The target is a LysM peptidoglycan-binding domain-containing protein from Desulfarculus.

Target sequence: MPTTYTVEKCDDLWSISAKPQIYNDPWLWCLLYNANKDKIKNPNKLKVGTVLTVPRGVSDADKADARKCSMKFPKYMPPKGAKRYCPPK

Starting nanobody, numbered sequentially along the chain: QVKLQQSGGGLVQPGGSLRLSCAASESISGFNATGWYRQAPGNQRELVATITSGGITVYADSVKGRFTISRDNAKNTVYLQMNNLEPGDTAVYYCNLYRIGRDNRGYNYWGQGTQVTVSS

In silico complex, binder last:
């Protein structure tokens, strides 16, 4: 399982967390946010090419805490109404 | 285009139960998350419950212990069992399917909405 992820066009933390090779669970996106705060000033605006650390070996208790964290941003769950940069192809 | 047909809902007394259904026009196993949201007049649409492709469930604190989300992949249907309903549960309930397309875009598909009214 990869320990890093390079942000691609149309990504946000929700979609990255949902990818099978990452967490297969969009509600764990706070794990990515908390591990990469130095690279992410606005979780709704990711710069393409940013290399994110992907925490592995996370306990069930820490996953539960991450999901609570992710729910504190209700306007972003799921990514409805959230502003995303995703230019036309 | 994925189409969602919601059913269930209606008027119920406090303490009662309802089961909401959301039938999809294609396999739900291909979606990263499926779930239920609700919106009462004057409020923003809020999360009620979701279930991930891996089977992990997430509930809003206000419904935890009273509502149960489930899915039947053979019928391409997501369910919300709502027990011990309270007047505060009155809202229009929307099902949602979310997936990342091959173009790396996130796609949300919404049902038409189902009114749930809890009133004595």
């Amino acid at each position: 399982m990869p320990t890093t992820y390079t942000v691609e066009k149309c990504d946000d933390l929700w979609s990255i967390s949902a990818k099978p090779q990452i967490y297969n669970d969009p509600w764990l996106w706070c794990l990515l946010y908390n591990a990469n705060k130095d690279k992410i000033k606005n979780p709704n605006k990711l710069k393409v090419g940013t290399v994110l650390t992907v925490p592995r070996g996370v306990s069930d208790a820490d996953k539960a805490d991450a999901r609570k964290c992710s729910m504190k941003f209700p306007k972003y769950m799921p990514p409805k109404g959230a502003k995303r940069y995703c230019p036309p192809k | 285009q994925v189409k969602l047909q919601q059913s269930g809902g209606g008027l119920v007394q406090p303490g009662g139960s309802l089961r909401l259904s959301c039938a999809a026009s294609e396999s739900i196993s291909g979606f990263n998350a499926t779930g239920w949201y609700r919106q009462a007049p004057g409020n923003q649409r809020e999360l009620v419950a979701t279930i991930t492709s891996g089977g992990i469930t997430v509930y809003a604190d206000s419904v935890k212990g009273r509502f149960t989300i489930s899915r039947d992949n053979a019928k391409n249907t997501v369910y919300l069992q709502m027990n011990n309903l309270e007047p505060g549960d009155t809202a229009v309930y929307y099902c949602n399917l979310y997936r990342i397309g091959r173009d790396n875009r996130g796609y949300n598909y919404w049902g038409q909405g189902t009114q749930v009214t809890v009133s004595s």

Every structure and binding effect described here is computed rather than measured.

Problem: In the nanobody, N32 of CDR1 hydrogen-bonds to the backbone of the target's A18, and Y98 of CDR3 rests on the target's W14. What does N32→Q + Y98→F do?

Solution: It brings a large predicted gain, and this candidate becomes the working design. Q32 lies against A18 and hydrogen-bonds to the target's N24, while F98 covers the target's W14, S15 and A18. The nanobody's N104 also gains hydrogen bonds to the target's E8 and K19. A longer amide and a ring without a hydroxyl may both fit better, but their contributions cannot be separated.

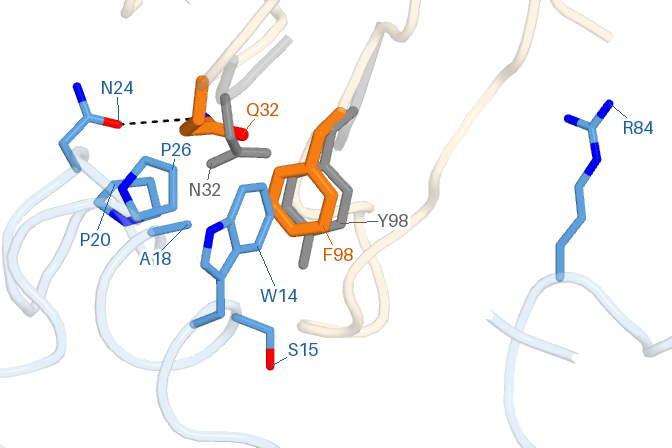
N32→Q and Y98→F near the target's W14, A18 and N24, with old side chains gray, new ones orange and target residues blue. These views use one predicted model apiece and draw its polar contacts as dashes; the discussion ignores those that don't recur across predictions.

Problem: T50 in CDR2 hydrogen-bonds to the target's W27. In CDR3, R105 touches the target's C86 and bonds to its P87 backbone, and Y107 lies on its R84. How does T50→W + R105→F + Y107→L fare?

Solution: Predicted binding is much weaker. W50 still touches W27, F105 moves to the target's C10, and L107 only grazes R84. The new side chains make neither of the old hydrogen bonds, which may explain part of the loss.

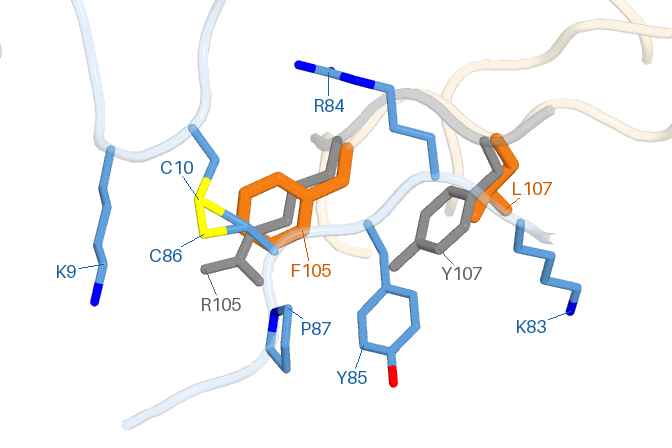
R105→F and Y107→L beside the target's C10, R84, C86 and P87.

Problem: In CDR3, N96 has no lasting contact, Y107 meets the target's R84, and N108 brushes its K75. What follows from N96→Y + Y107→F + N108→R?

Solution: The modelled interaction gets far weaker. Y96 hardly reaches the target, F107 touches its R84 and P88, and R108 reaches its W14. Elsewhere, the nanobody's V58 and N104 lose the target's W27 and E8, respectively. The added bulk may disturb contacts that were already in place.

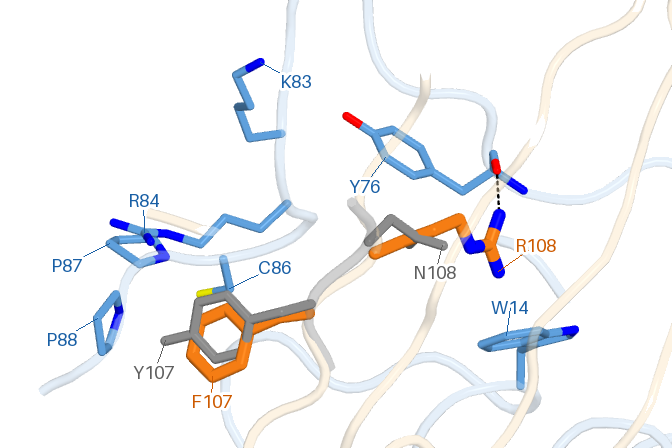
Y107→F and N108→R near the target's W14, R84 and P88.

Problem: I100 in CDR3 sits against the target's S15, A18 and K19, while N104 bonds to its E8 and, through the backbone, to K19. What is the effect of I100→F + N104→R?

Solution: The result is a large predicted loss. F100 keeps the same neighbors, and R104 forms a salt bridge with E8 but lets go of K19. The ring may be too large for this stretch of the target, though the pair does not isolate it.

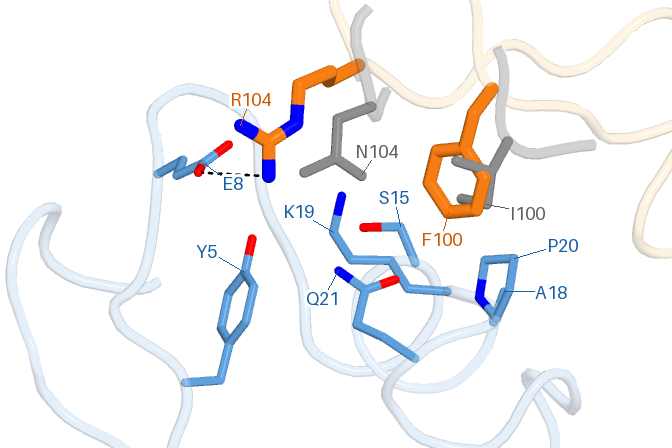
I100→F and N104→R with the target's E8, S15, A18 and K19.

Problem: F98 covers the target's W14, S15 and A18, and R105 meets its C86 and P87. Where does F98→W + R105→M lead?

Solution: This candidate is far inferior by the score. W98 touches the same residues, and M105 shifts to the target's C10. The nanobody's Q32, I100 and N104 all lose contacts, suggesting that the larger ring may push its surroundings out of place.

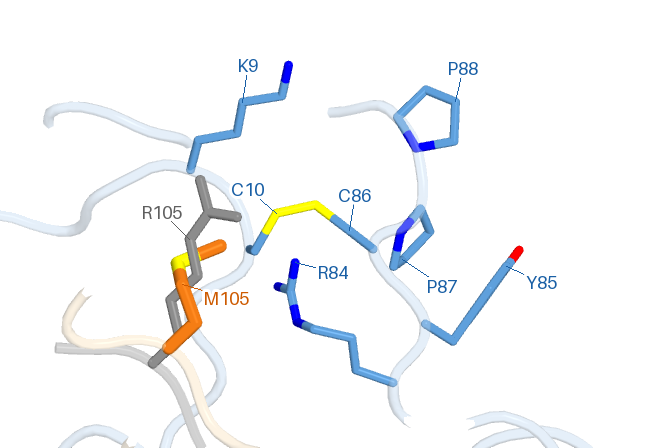
R105→M near the target's C10, C86 and P87.

Problem: N104 bonds to the target's E8 and K19, and R105 to its P87 backbone. What happens with N104→R + R105→L?

Solution: Predicted binding is essentially unchanged, and the working design stays. R104 pairs with E8 and keeps the backbone bond to K19, but places a positive charge near that lysine, so attraction and repulsion may cancel. L105 settles on the target's R84. Since R104 is tolerated here, F100 looks the likelier cause of the earlier loss.

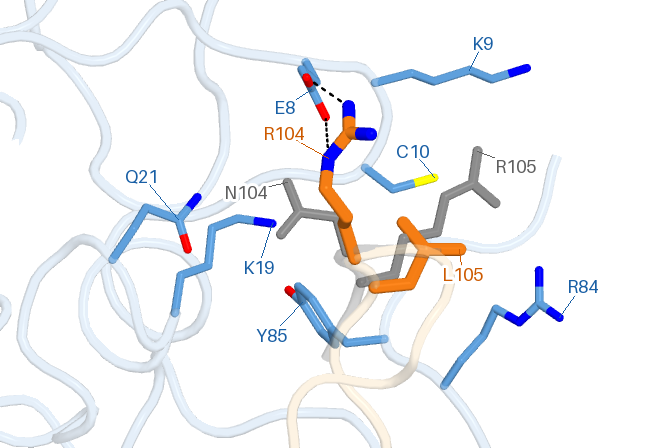
N104→R and R105→L beside the target's E8, K19 and R84.

Problem: Q32 touches the target's A18 and bonds to its N24. Y59 in CDR2 skims the target's M71, and Y109 in CDR3 has no stable partner. How does Q32→E + Y59→W + Y109→F compare?

Solution: There is a steep predicted loss. E32 stays on A18 without the bond to N24, while W59 and F109 remain marginal. Glutamate matches glutamine in shape but cannot normally donate a hydrogen bond, which may matter here.

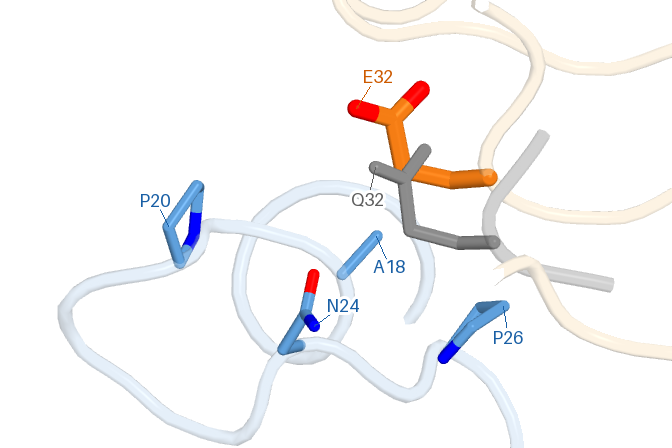
Q32→E next to the target's A18 and N24.

Problem: I56 in CDR2 leans on the target's R67, F98 on its W14, S15 and A18, and R105 on its C86 and P87. What comes of I56→T + F98→V + R105→E?

Solution: The modelled interaction weakens sharply. The nanobody shifts on the target: T56 retains R67, but V98 reaches only W14, and E105 has no lasting contact. Valine is probably too small to fill the space the phenyl ring occupied, and the charge reversal at 105 may add to the cost.

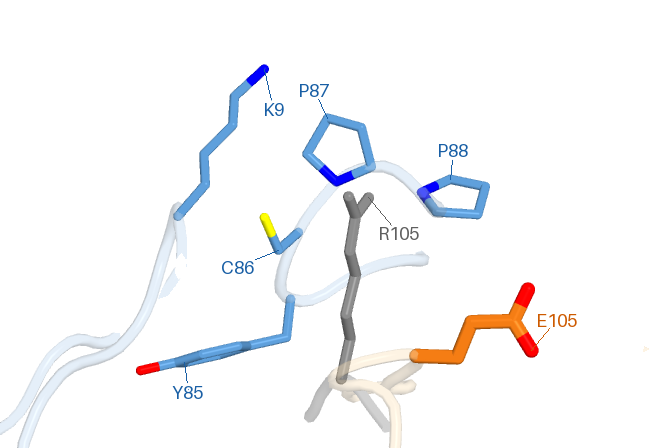
R105→E near the target's C86 and P87.

Problem: Q32 bonds to the target's N24, I56 touches its R67, and V58 in CDR2 lies across its W27 and M71. What does Q32→Y + I56→D + V58→A give?

Solution: Predicted binding falls a long way. No reliable arrangement of the complex emerges, so there are no new contacts to read. Removing the amide at 32 while stripping nonpolar surface from CDR2 plausibly weakens separate parts of the interface at once.

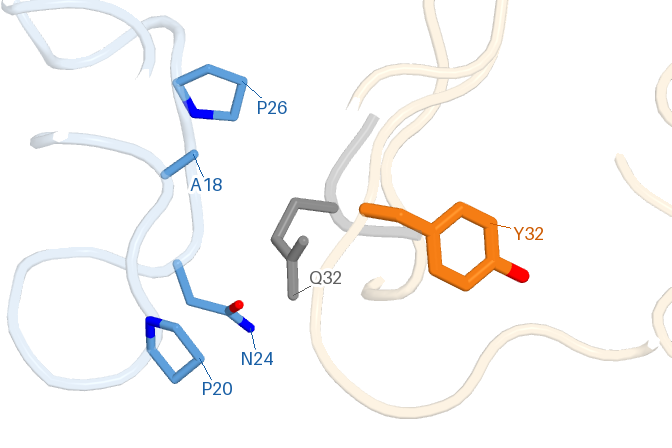
Q32→Y near the target's A18 and N24, with the candidate overlaid on the working design's pose.

Problem: A33 in CDR1 touches the target's P26, and I100 touches its S15, A18 and K19. How does A33→V + I100→V turn out?

Solution: Predicted binding is stronger, and both mutations enter the working design. V33 remains on P26, and V100 keeps A18 and K19 but leaves S15. The nanobody's R105 also loses its bond to the target's P87. The contacts do not explain the gain, though a fuller fit against proline or less crowding at 100 could contribute.

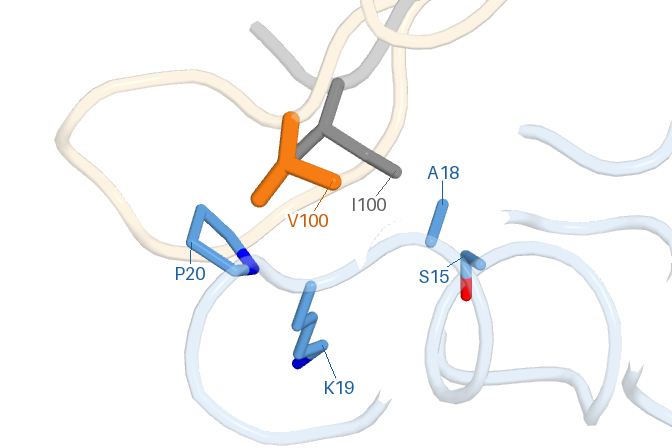
I100→V against the target's S15, A18 and K19.

Problem: Q32 rests on the target's A18 and bonds to its N24, while T52 in CDR2 only grazes its D25. What does Q32→M + T52→I change?

Solution: The candidate is inferior by the score. M32 touches the target's A18 and P26, and I52 adds little. The nanobody also shifts, losing contact with the target's R67. Methionine cannot reproduce the amide's bond to N24, which may have helped hold it in position.

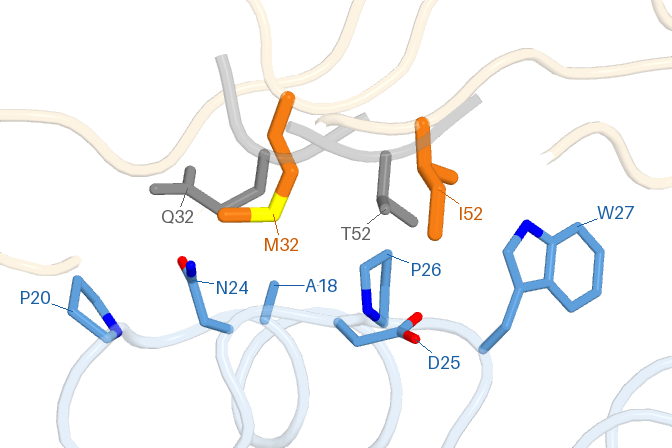
Q32→M and T52→I among the target's A18, N24, D25 and P26.

Problem: T52 is only just in reach of the target's D25, and I56 sits on its R67. What results from T52→S + I56→Q?

Solution: The pair gives a predicted loss. S52 makes no consistent contact, and Q56 still lies on R67. Both mutations remove a β-branched side chain, which could loosen CDR2, but the contacts offer no clear cause.

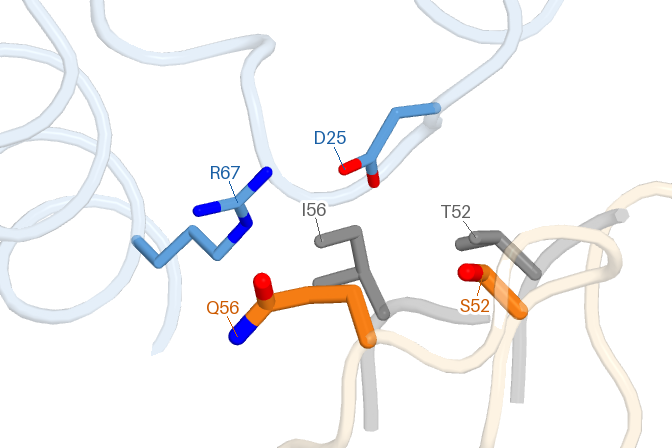
T52→S and I56→Q near the target's D25 and R67.

Problem: T50 hydrogen-bonds to the target's W27, and N104 to its E8 and K19. How does the nanobody respond to T50→F + N104→E?

Solution: The modelled interaction becomes much weaker. F50 touches W27 without a hydrogen bond, and the nanobody's V58 loses that tryptophan. E104 forms a salt bridge with K19 but sits near the like-charged E8. Both candidates with a ring at 50 fare poorly, suggesting that this site prefers a small polar side chain.

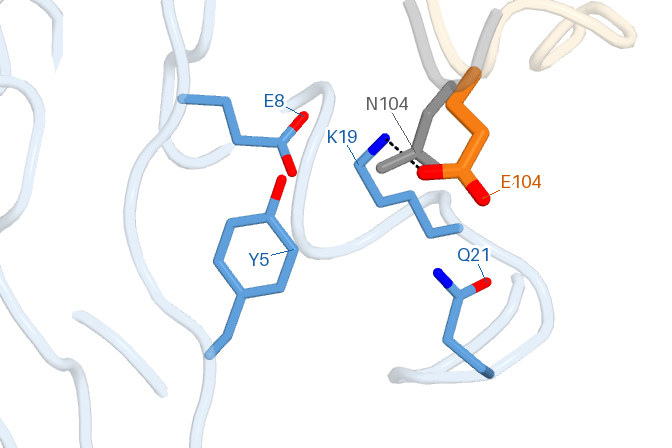
N104→E between the target's E8 and K19.

Problem: N104 links the target's E8 and K19, and R105 now rests on its C86. What about N104→Q + R105→W?

Solution: The two designs are about level by the score, so neither mutation is kept. Q104 holds the backbone bond to K19 and trades E8 for the target's Q21, while W105 spans the target's C10 and C86. These positions appear able to exchange one set of contacts for another.

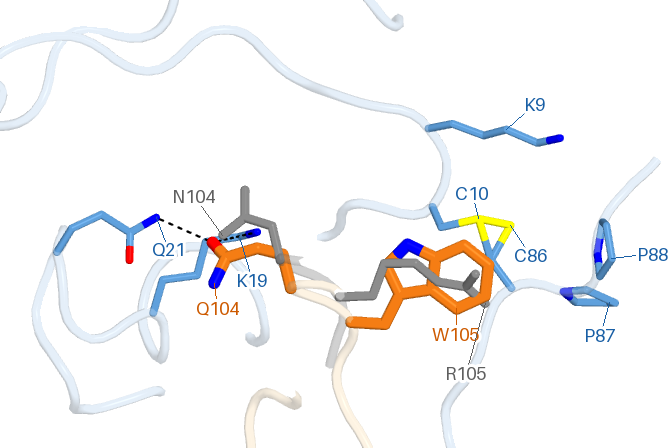
N104→Q and R105→W with the target's C10, K19, Q21 and C86.

Problem: F98 lies over the target's W14, S15 and A18, and N104 bonds to its E8 and K19. What is the outcome of F98→L + N104→L?

Solution: A large predicted loss follows, with no dependable placement of the nanobody. Leucine lacks both the flat ring at 98 and the polar group that suits the charged surroundings of 104. Either change could be responsible, although every candidate that replaces F98 loses heavily.

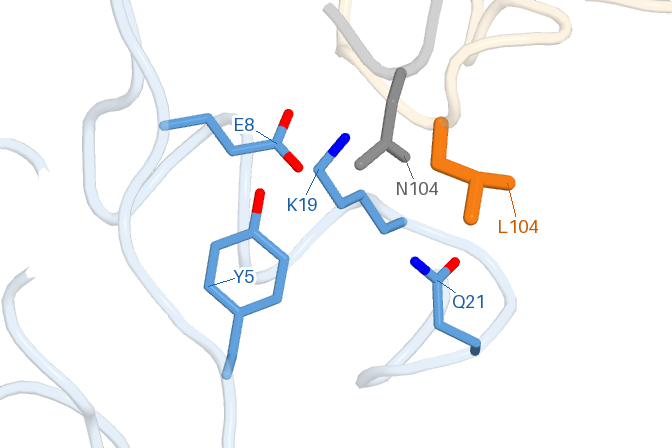
N104→L near the target's E8 and K19.

Problem: Y59 makes only glancing contact with the target's M71, and N104 bonds to its E8 and K19. What does Y59→F + N104→D bring?

Solution: Predicted binding holds steady, and the working design is unchanged. F59 remains peripheral. D104 keeps the backbone bond and gains a salt bridge to K19, probably offset by repulsion from E8. This mirrors R104: with opposite charges on either side, neither sign seems to offer a net advantage.

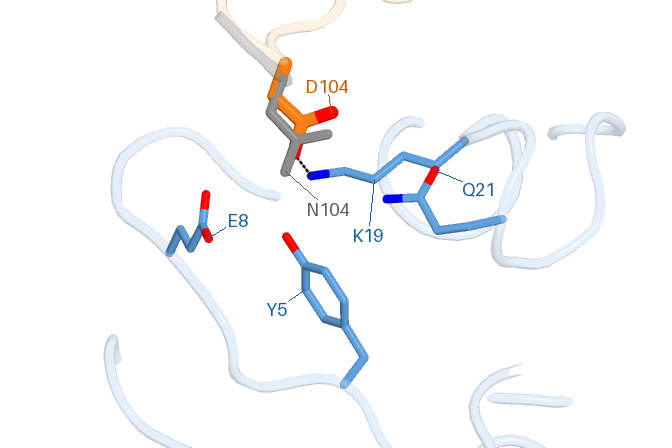
N104→D beside the target's E8 and K19.

Problem: T34 in CDR1 has no regular contact, I56 touches the target's R67, and V58 touches its W27 and M71. How does T34→M + I56→T + V58→I perform?

Solution: The modelled interaction gets stronger, and all three mutations join the working design. I58 reaches R67 as well as W27 and M71, T56 stays on R67, and M34 still has no lasting target contact. The extra carbon at 58 may fill the patch better, though it is not tested alone. T56 also appeared in a heavy loss, which now seems more likely due to the mutations accompanying it.

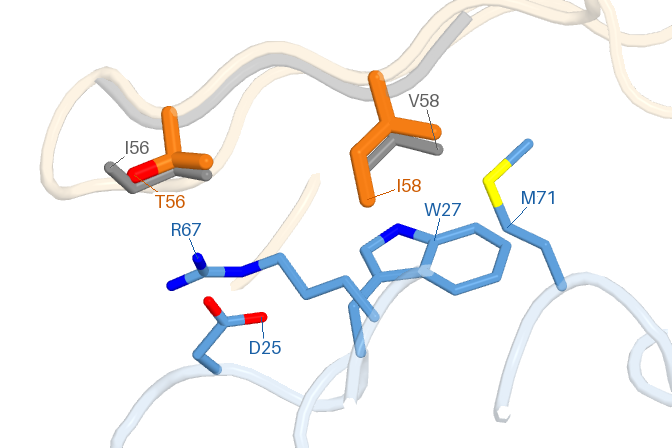
I56→T and V58→I against the target's W27, R67 and M71.

Problem: Q32 lies on the target's A18 and bonds to its N24, while N108 has no persistent contact. What is the effect of Q32→K + N108→I?

Solution: Predicted binding is far weaker, and the complex cannot be modelled with confidence. Lysine may be a poor substitute for the neutral amide beside N24, but I108 could share responsibility.

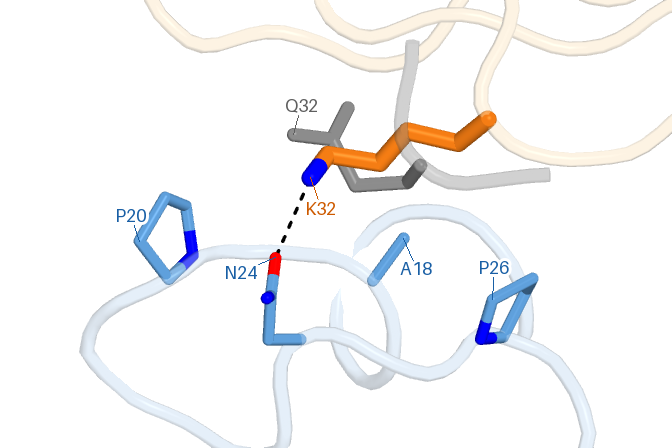
Q32→K near the target's A18 and N24.

The best design overall carries N32→Q + A33→V + T34→M + I56→T + V58→I + Y98→F + I100→V. It is far superior to the start by the score, and its interface is modelled with confidence.

Final sequence: QVKLQQSGGGLVQPGGSLRLSCAASESISGFQVMGWYRQAPGNQRELVATITSGGTTIYADSVKGRFTISRDNAKNTVYLQMNNLEPGDTAVYYCNLFRVGRDNRGYNYWGQGTQVTVSS

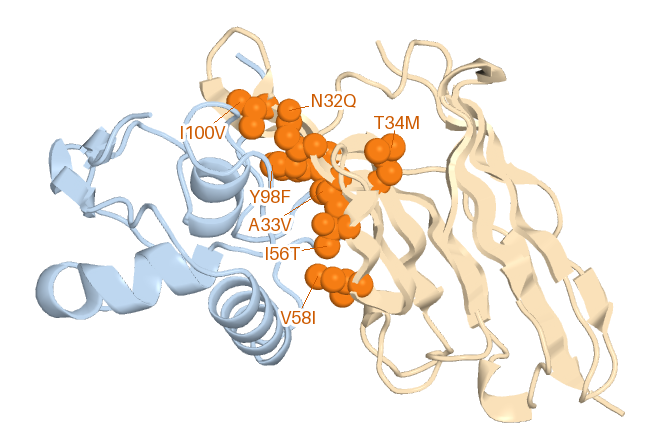
The final complex, with the target pale blue, the nanobody pale orange and side chains that differ from the start as orange spheres.

The predictions favor closely fitted, mostly nonpolar side chains on two patches of this target. One takes phenylalanine at the nanobody's position 98 and a compact valine at 100, covering the target's W14, S15, A18 and K19. The other takes V33, L47, T56 and I58, covering the target's P26, W27, R67 and M71. Neutral polar groups complete the fit: the nanobody's Q32 and S53 bond to the target's N24, and its T50 to the target's W27.

Nanobody position 104 accepts several polar or charged side chains, generally with its backbone bonded to the target's K19, and 105 can tolerate leucine or tryptophan. The predictions argue against replacing Q32 or F98, placing a ring at 50 or 100, or expecting a salt bridge to help where a like charge sits next to it. Because every candidate combines mutations, these preferences are inferred from recurring patterns.